# Shaping a minibinder against a Leptonema YceI family protein

A histidine sits on a helix of this YceI family protein from Leptonema, close to two lysines and an arginine. A 70-residue helical minibinder is modelled against that patch, a second helix rich in leucine and isoleucine, and a nearby strand and loop.

Target sequence: MKFARILPAFFLIVGAPLMAQTPIFKLDPASTVKFHVQATLENVTGSFHTIELESIEFNGRPESLKGRLAVLIDSLETGKTKRDSHLKEADFFDVQKYPKAYVDVLGISEDDGDYYVHFALEIRGIRKEYQEPIQLKADWVGVQAKGTVVVNRKDFGVNGNILTNTIINDEVTLEYNIVLVR

Starting binder: MSPDERALEAAFLLLDASERSGDEEERERFFEVAPILYSAALTLDDEEIEEAILEKYRGPIEEAREVVAQ

In silico complex, binder last:
């Protein structure tokens, strides 16, 4: 009888250090996704209140970060109920056919301490890729990703109606602050 | 109907009337007012819509209604 087999089984199979060291990131409720568009009478800011982390790959280095977020269009709020309903209609987000937008982080690069994100944005089932600066802090404790991107709403079929084009710019600034925690 | 619903309806009424009108000046007038009502419906509160927008443009709205009714 040798105690060596009992020692590995007790120490390693209980495995508290190894099992406790495997991180599972969750999306922090403080995370925000907003859009800003200029309009004739006053500018419009909207928020999407339901964001879902669908996948993440991370090996401890910021540049390894990849993943997918979903943004629920039905969670849209702009501060005016009629406008919220109007933006969900077929001429805009068309929430009945496209309930979610998606963001895929395809790669992160670093140049002299500055980070850049290569990502795909999918809205109304239309996918476009971007390369943008990002404020990124990522380690085994958590991730904070902040930035903006300027998009053209018509590239995603968010066309509106004839009157929309007379009062609302085509360019939309997307603003995000994504927080992942263990 | 709430003021924002009435303004939104009026915006599309004016747009419809501008497409039907054979008078160039009337078409331009309806087309100039329609986006004002549309923007107001989507950005202003109901009190401001009623007092500043729907009252100011009552004339063009009635004219547009007559054009569409023909």
């Amino acid at each position: 009888m040798k105690f060596a087999r009992i020692l590995p089984a007790f120490f390693l199979i209980v495995g508290a250090p190894l099992m406790a060291q495997t991180p599972i990131f969750k999306l922090d409720p403080a995370s925000t996704v907003k859009f800003h568009v200029q309009a004739t009478l006053e500018n419009v800011t909207g928020s999407f209140h339901t964001i879902e982390l669908e996948s993440i790959e991370f090996n401890g280095r910021p540049e390894s970060l990849k993943g997918r977020l979903a943004v629920l269009i039905d969670s849209l709020e702009t501060g005016k109920t009629k406008r919220d309903s109007h933006l969900k209609e077929a001429d805009f987000f068309d929430v009945q056919k496209y309930p979610k937008a998606y963001v895929d982080v395809l790669g992160i690069s670093e140049d002299d301490g500055d980070y850049y994100v290569h990502f795909a944005l999918e809205i109304r089932g239309i996918r476009k890729e971007y390369q943008e600066p990002i404020q990124l802090k990522a380690d085994w404790v958590g991730v904070q990703a902040k930035g903006t991107v300027v998009v053209n709403r018509k590239d995603f079929g968010v066309n509106g109606n004839i009157l929309t084009n007379t009062i609302i710019n085509d360019e939309v600034t997307l603003e995000y602050n994504i927080v992942l925690v263990r | 109907m709430s003021p924002d619903e009435r303004a939104l309806e009026a915006a599309f009424l004016l747009l419809d009337a501008s497409e039907r009108s054979g008078d160039e000046e009337e078409r331009e007038r309806f087309f100039e007012v329609a986006p004002i009502l549309y923007s107001a419906a989507l950005t202003l509160d109901d009190e401001e819509i009623e007092e500043a927008i729907l009252e100011k443009y009552r004339g063009p709205i009635e004219e547009a209604r007559e054009v569409v009714a023909q």

All structures and binding outcomes here come from computation, not measurement. Each mutant is compared with the parent sequence, meaning the best design so far. Replacements always refer to the binder.

## The second helix and its neighbors

Binder Leu42 rests on the target's Arg83 and His86, while Asp46 grazes target Lys80. Does L42K+D46W make a better or a worse binder? A worse one is predicted, with no reliable placement on the target. Lysine may be repelled by this basic patch, though the tryptophan could contribute.

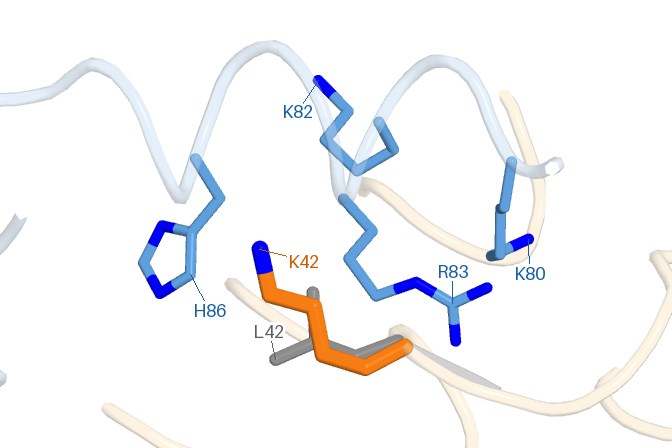
L42K, laid onto the parent's pose near target Lys82, Arg83 and His86, with the old side chain gray, the new one orange and target residues blue. The close-ups each come from a single predicted structure, whose polar contacts are dashed; the text counts only contacts that most of the models share.

Binder Ser39 touches the target's Leu41 and Ile167, and Thr43 touches target Glu42. Is it true that S39V+T43I changes binding very little? False: predicted binding improves, and this mutant becomes the parent sequence. Val39 meets target Thr40 and Ile167, Ile43 stays against Glu42, and binder Glu50 gains a salt bridge to target Lys80. Replacing hydroxyls with hydrocarbon probably suits this partly nonpolar edge.

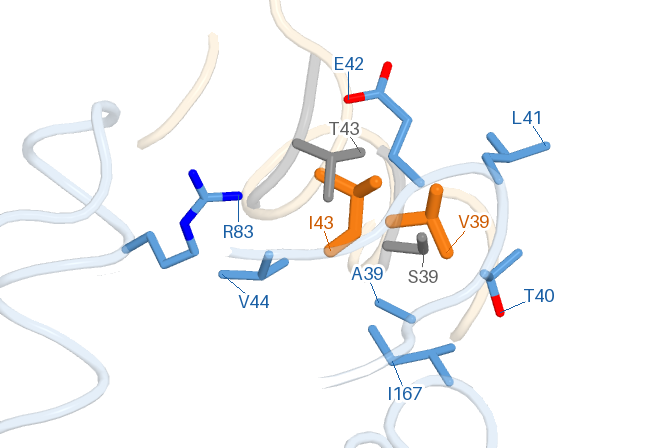
S39V+T43I near target Thr40, Leu41, Glu42 and Ile167.

Binder Leu8 now lies against the target's Lys82 and His86, while Ala40 only brushes Lys80. Should we worry about L8Y+A40L? Yes, binding is predicted to worsen. Tyr8 adds a hydrogen bond to His86 and Leu40 stays peripheral, but binder Phe12 loses His86. The larger ring may displace its neighbor.

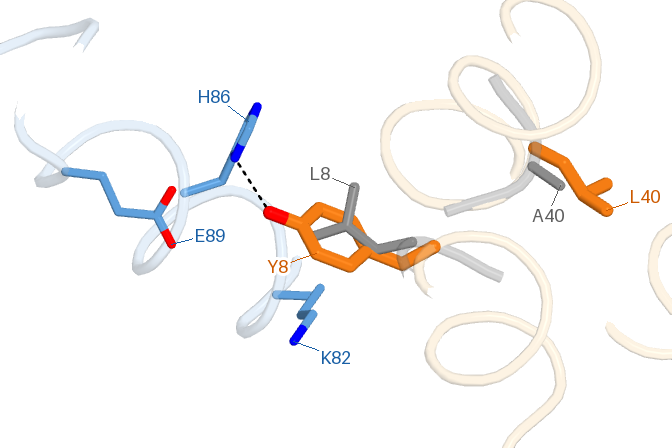
L8Y+A40L near target Lys82 and His86.

## Across both target helices

Binder Glu5 leans on the target's Lys82, and Pro35 on Leu163. How would you describe the impact of E5D+P35V? Strongly positive, by prediction, so this becomes the parent sequence. Asp5 forms a salt bridge with Lys82, Val35 meets target Thr166, and binder Phe31 and Ile43 gain target Leu163 and Ile167, respectively. Better charge pairing and removal of a helix-straining proline may both help.

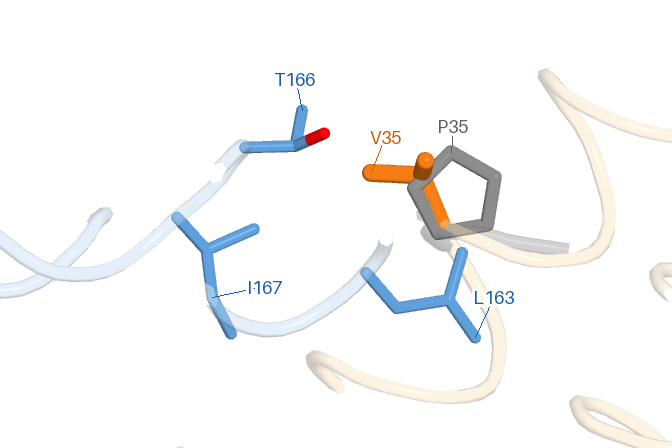
P35V near target Leu163, Thr166 and Ile167.

Binder Phe31 covers the target's Ile162 and Leu163, and the Ala41 backbone hydrogen-bonds to target Lys80. Is F31Y+A41F a better or a worse binder? Worse, in the model. Tyr31 trades Ile162 for a hydrogen bond to target Thr166. Phe41 keeps the backbone bond and reaches target Lys82, Arg83 and His86, but binder Leu42 loses Lys82 and His86, which suggests crowding.

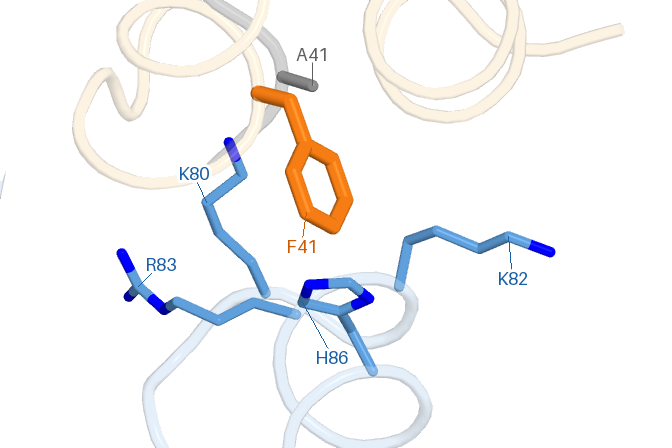
A41F near target Lys80, Lys82, Arg83 and His86.

Binder Asp5 pairs with the target's Lys82, and Phe31 spans Ile162 and Leu163. Is it true that D5P+F31V makes little difference? False: predicted binding deteriorates sharply. Neither new residue holds a steady contact, and binder Asp4 loses target Lys80 and Lys82. Proline removes a charge, and valine is probably too short.

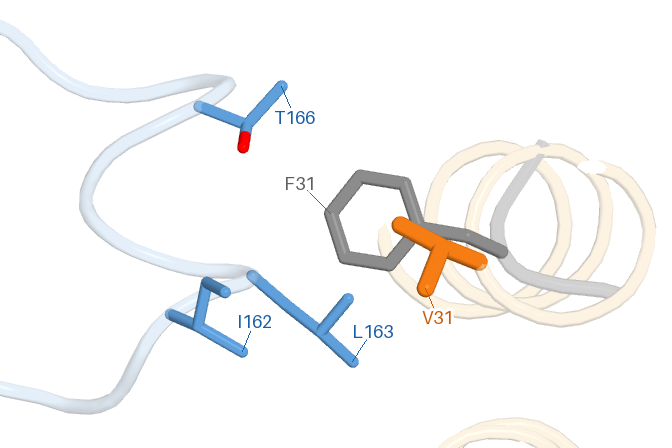
F31V near target Ile162 and Leu163.

## Along the first helix and the facing surface

Binder Leu14 and Asp16 have no lasting contact with the target. Is L14A+D16E cause for concern? No, it seems to leave predicted binding alone, and the parent sequence stays. The new residues also lie clear of the target, which likely explains the tolerance.

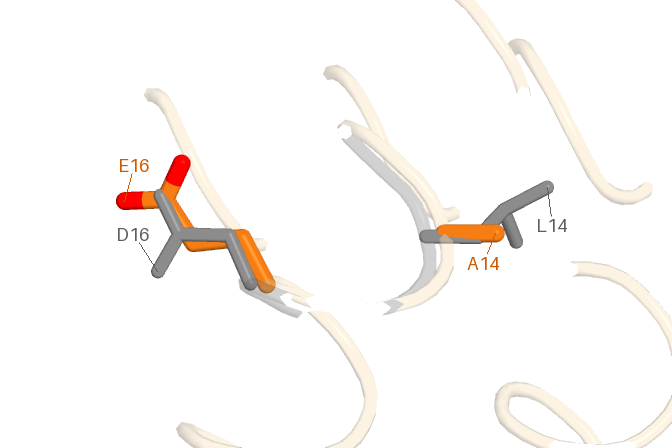
L14A+D16E, with no target residue close enough to be drawn.

Binder Leu8 touches the target's Lys82, and Ala41 offers its backbone to Lys80. What is the impact of L8S+A41V? Strongly negative, according to the prediction. Ser8 loses contact, Val41 touches target His86 but gives up the backbone bond, and binder Asp4 loses its salt bridge. Less bulk at one position and more at the other may shift the binder's seating.

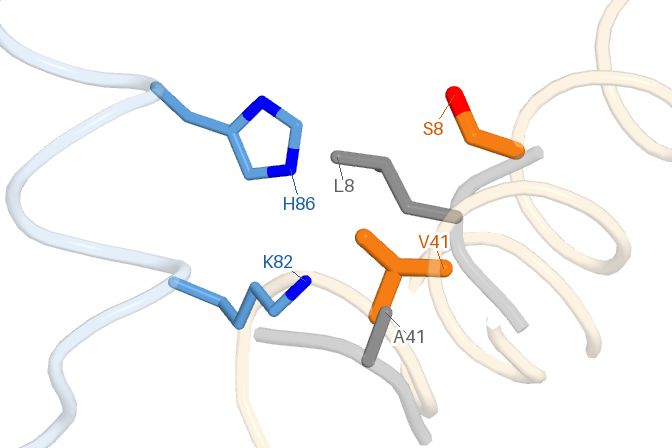
L8S+A41V near target Lys82 and His86.

Binder Phe31 and Ala34 both meet the target's Leu163, and Phe31 also reaches Ile162. Does F31S+A34W bind better or worse? Far worse, as computed, with no dependable bound arrangement. Serine removes nonpolar cover, while tryptophan may not fit where alanine does.

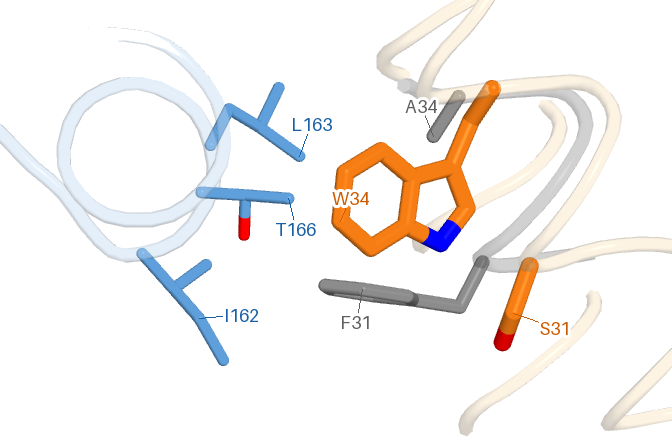
F31S+A34W near target Ile162, Leu163 and Thr166.

Binder Asp5 makes a salt bridge to the target's Lys82, and Leu15 touches Ile162 and Leu163. Is it true that D5Q+L15F hardly matters? False: modelled binding falls steeply. Gln5 substitutes a neutral hydrogen bond, Phe15 loses Leu163, and binder Tyr38 loses its hydrogen bond to target Asn161. Lost charge and altered shape are both plausible causes.

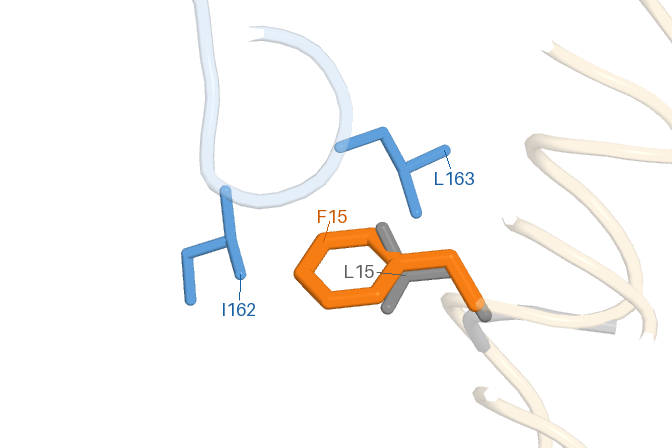
L15F near target Ile162 and Leu163.

## The middle and rim of the interface

Binder Val35 sits against the target's Thr166, and Leu42 against Lys82, Arg83 and His86. Should V35Y+L42E worry us? Yes, predicted binding is far worse, and no trustworthy complex emerges. Glutamate might seem to suit the basic patch, but burying its charge could be costly, and tyrosine may be too large.

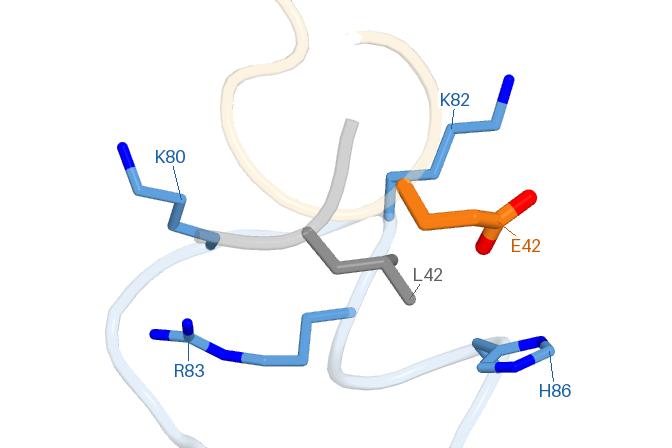
L42E near target Lys82, Arg83 and His86.

Binder Ile43 touches the target's Glu42 and Ile167, while Glu50 pairs with Lys80. How does I43M+E50W affect binding? Very negatively, the model indicates. Met43 exchanges Ile167 for target Val44, and Trp50 only skims Lys80. The lost salt bridge and the changed packing could each be responsible.

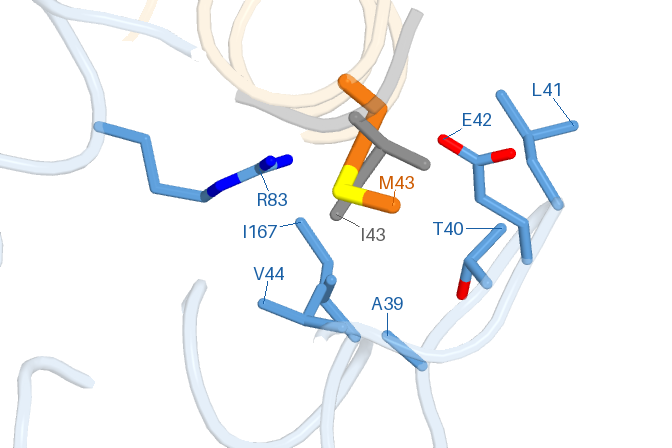
I43M near target Glu42, Val44 and Ile167.

Binder Leu15 and Phe31 share the target's Ile162 and Leu163. Is L15M+F31M a better or a worse binder? The prediction is worse. Met15 keeps both partners, but Met31 scarcely reaches them, and binder Tyr38 loses its bond to target Asn161. A flexible chain may cover this surface less well than a phenyl ring.

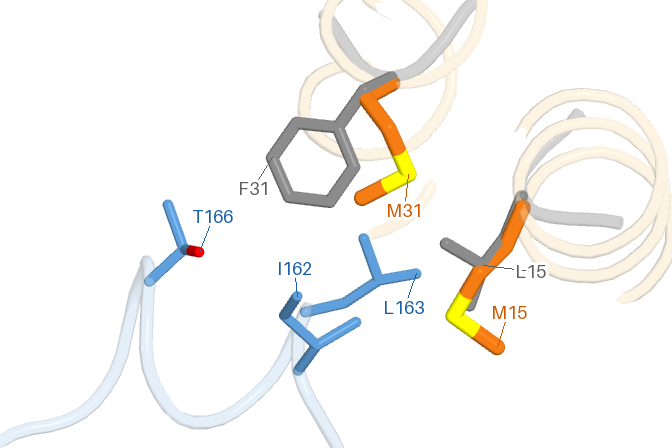
L15M+F31M near target Ile162 and Leu163.

## The basic patch and the central tyrosine

Binder Asp5 and Leu42 both contact the target's Lys82, with Leu42 also on Arg83 and His86. Is it true that D5E+L42D changes little? False: computed binding deteriorates greatly, and the binder's position becomes uncertain. Earlier parents bind in the model with Glu5, so suspicion falls mainly on Asp42, a short, charged substitute for leucine.

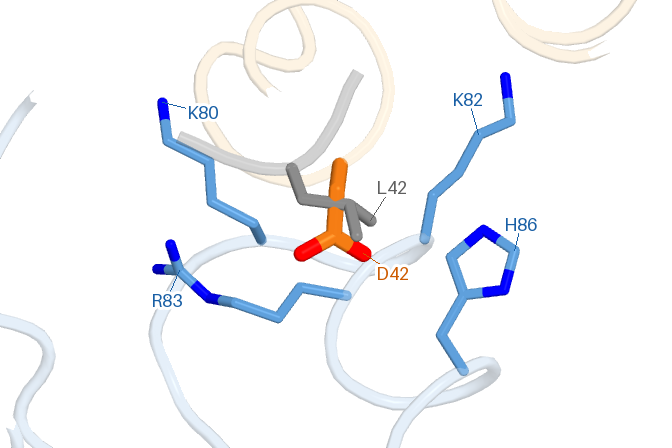
L42D near target Lys82, Arg83 and His86.

Binder Val35 contacts the target's Thr166, and the Ala41 backbone bonds to Lys80. Is there reason to worry about V35A+A41N? Yes, binding is expected to be far worse, with no well-defined complex. Alanine may leave a gap and asparagine may crowd the backbone bond, but there are no reliable contacts to settle this.

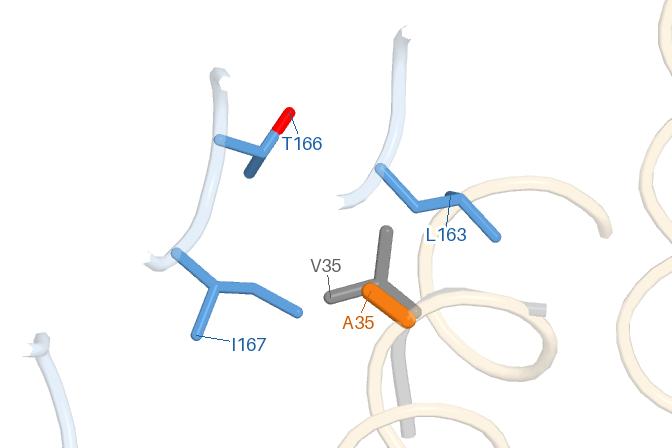
V35A near target Leu163, Thr166 and Ile167.

Binder Asp4 pairs with the target's Lys80 and touches Lys82. Binder Tyr38 hydrogen-bonds to target His86, Asn161 and Thr164, and nestles against Leu163 and Ile167. What impact does D4Y+Y38N have? A severely negative one is predicted, without a credible binding position. Asparagine is probably too short to link both target helices, and Tyr4 cannot form a salt bridge.

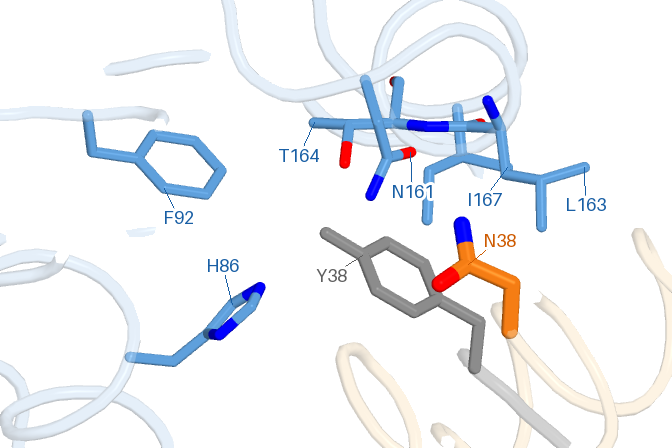
Y38N near target His86, Asn161, Leu163, Thr164 and Ile167.

Binder Val35 rests on the target's Thr166, and Leu42 on Lys82, Arg83 and His86. Does V35F+L42K give a better or a worse binder? A far worse one, by prediction, with no convincing fit. Lysine again brings positive charge to a basic patch, and phenylalanine may overfill valine's space.

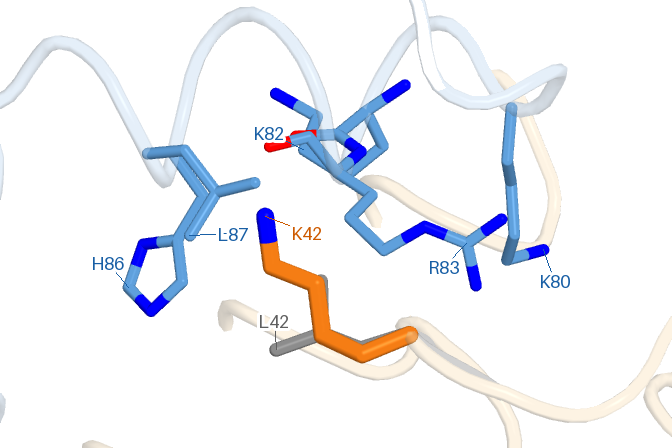
L42K, laid onto the parent's pose near target Lys82, Arg83 and His86.

## What this target wants

The best design carries E5D+P35V+S39V+T43I and is predicted to bind far better than the starting binder, with a confidently modelled interface.

Final binder: MSPDDRALEAAFLLLDASERSGDEEERERFFEVAVILYVAALILDDEEIEEAILEKYRGPIEEAREVVAQ

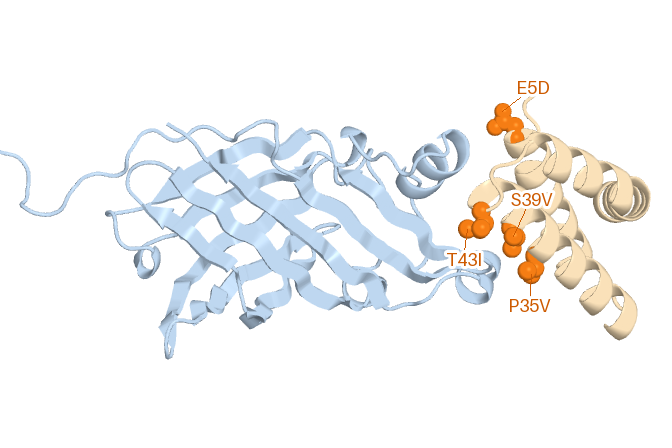
The whole final complex, with the target pale blue, the binder pale orange and side chains that differ from the start as orange spheres.

Because replacements come in pairs, preferences at single positions remain inferences. The predictions favor binder Tyr38 at the center, linking the target's His86 to the region from Asn161 to Ile167. Around target Ile162 and Leu163, they favor nonpolar cover from binder Phe12, Leu15, Phe31 and a small Ala34. Branched binder residues Val35, Val39 and Ile43 extend that cover to target Thr166 and Ile167.

At the basic patch, the predictions favor binder acids Asp4, Asp5 and Glu50 paired with target Lys80 and Lys82. Beside them belong binder Leu8, Leu42 and a small Ala41 whose backbone can reach Lys80. They disfavor either charge at binder position 42, large rings at 34 and 35, bigger residues at 41, and loss of those acids, Phe31 or Tyr38.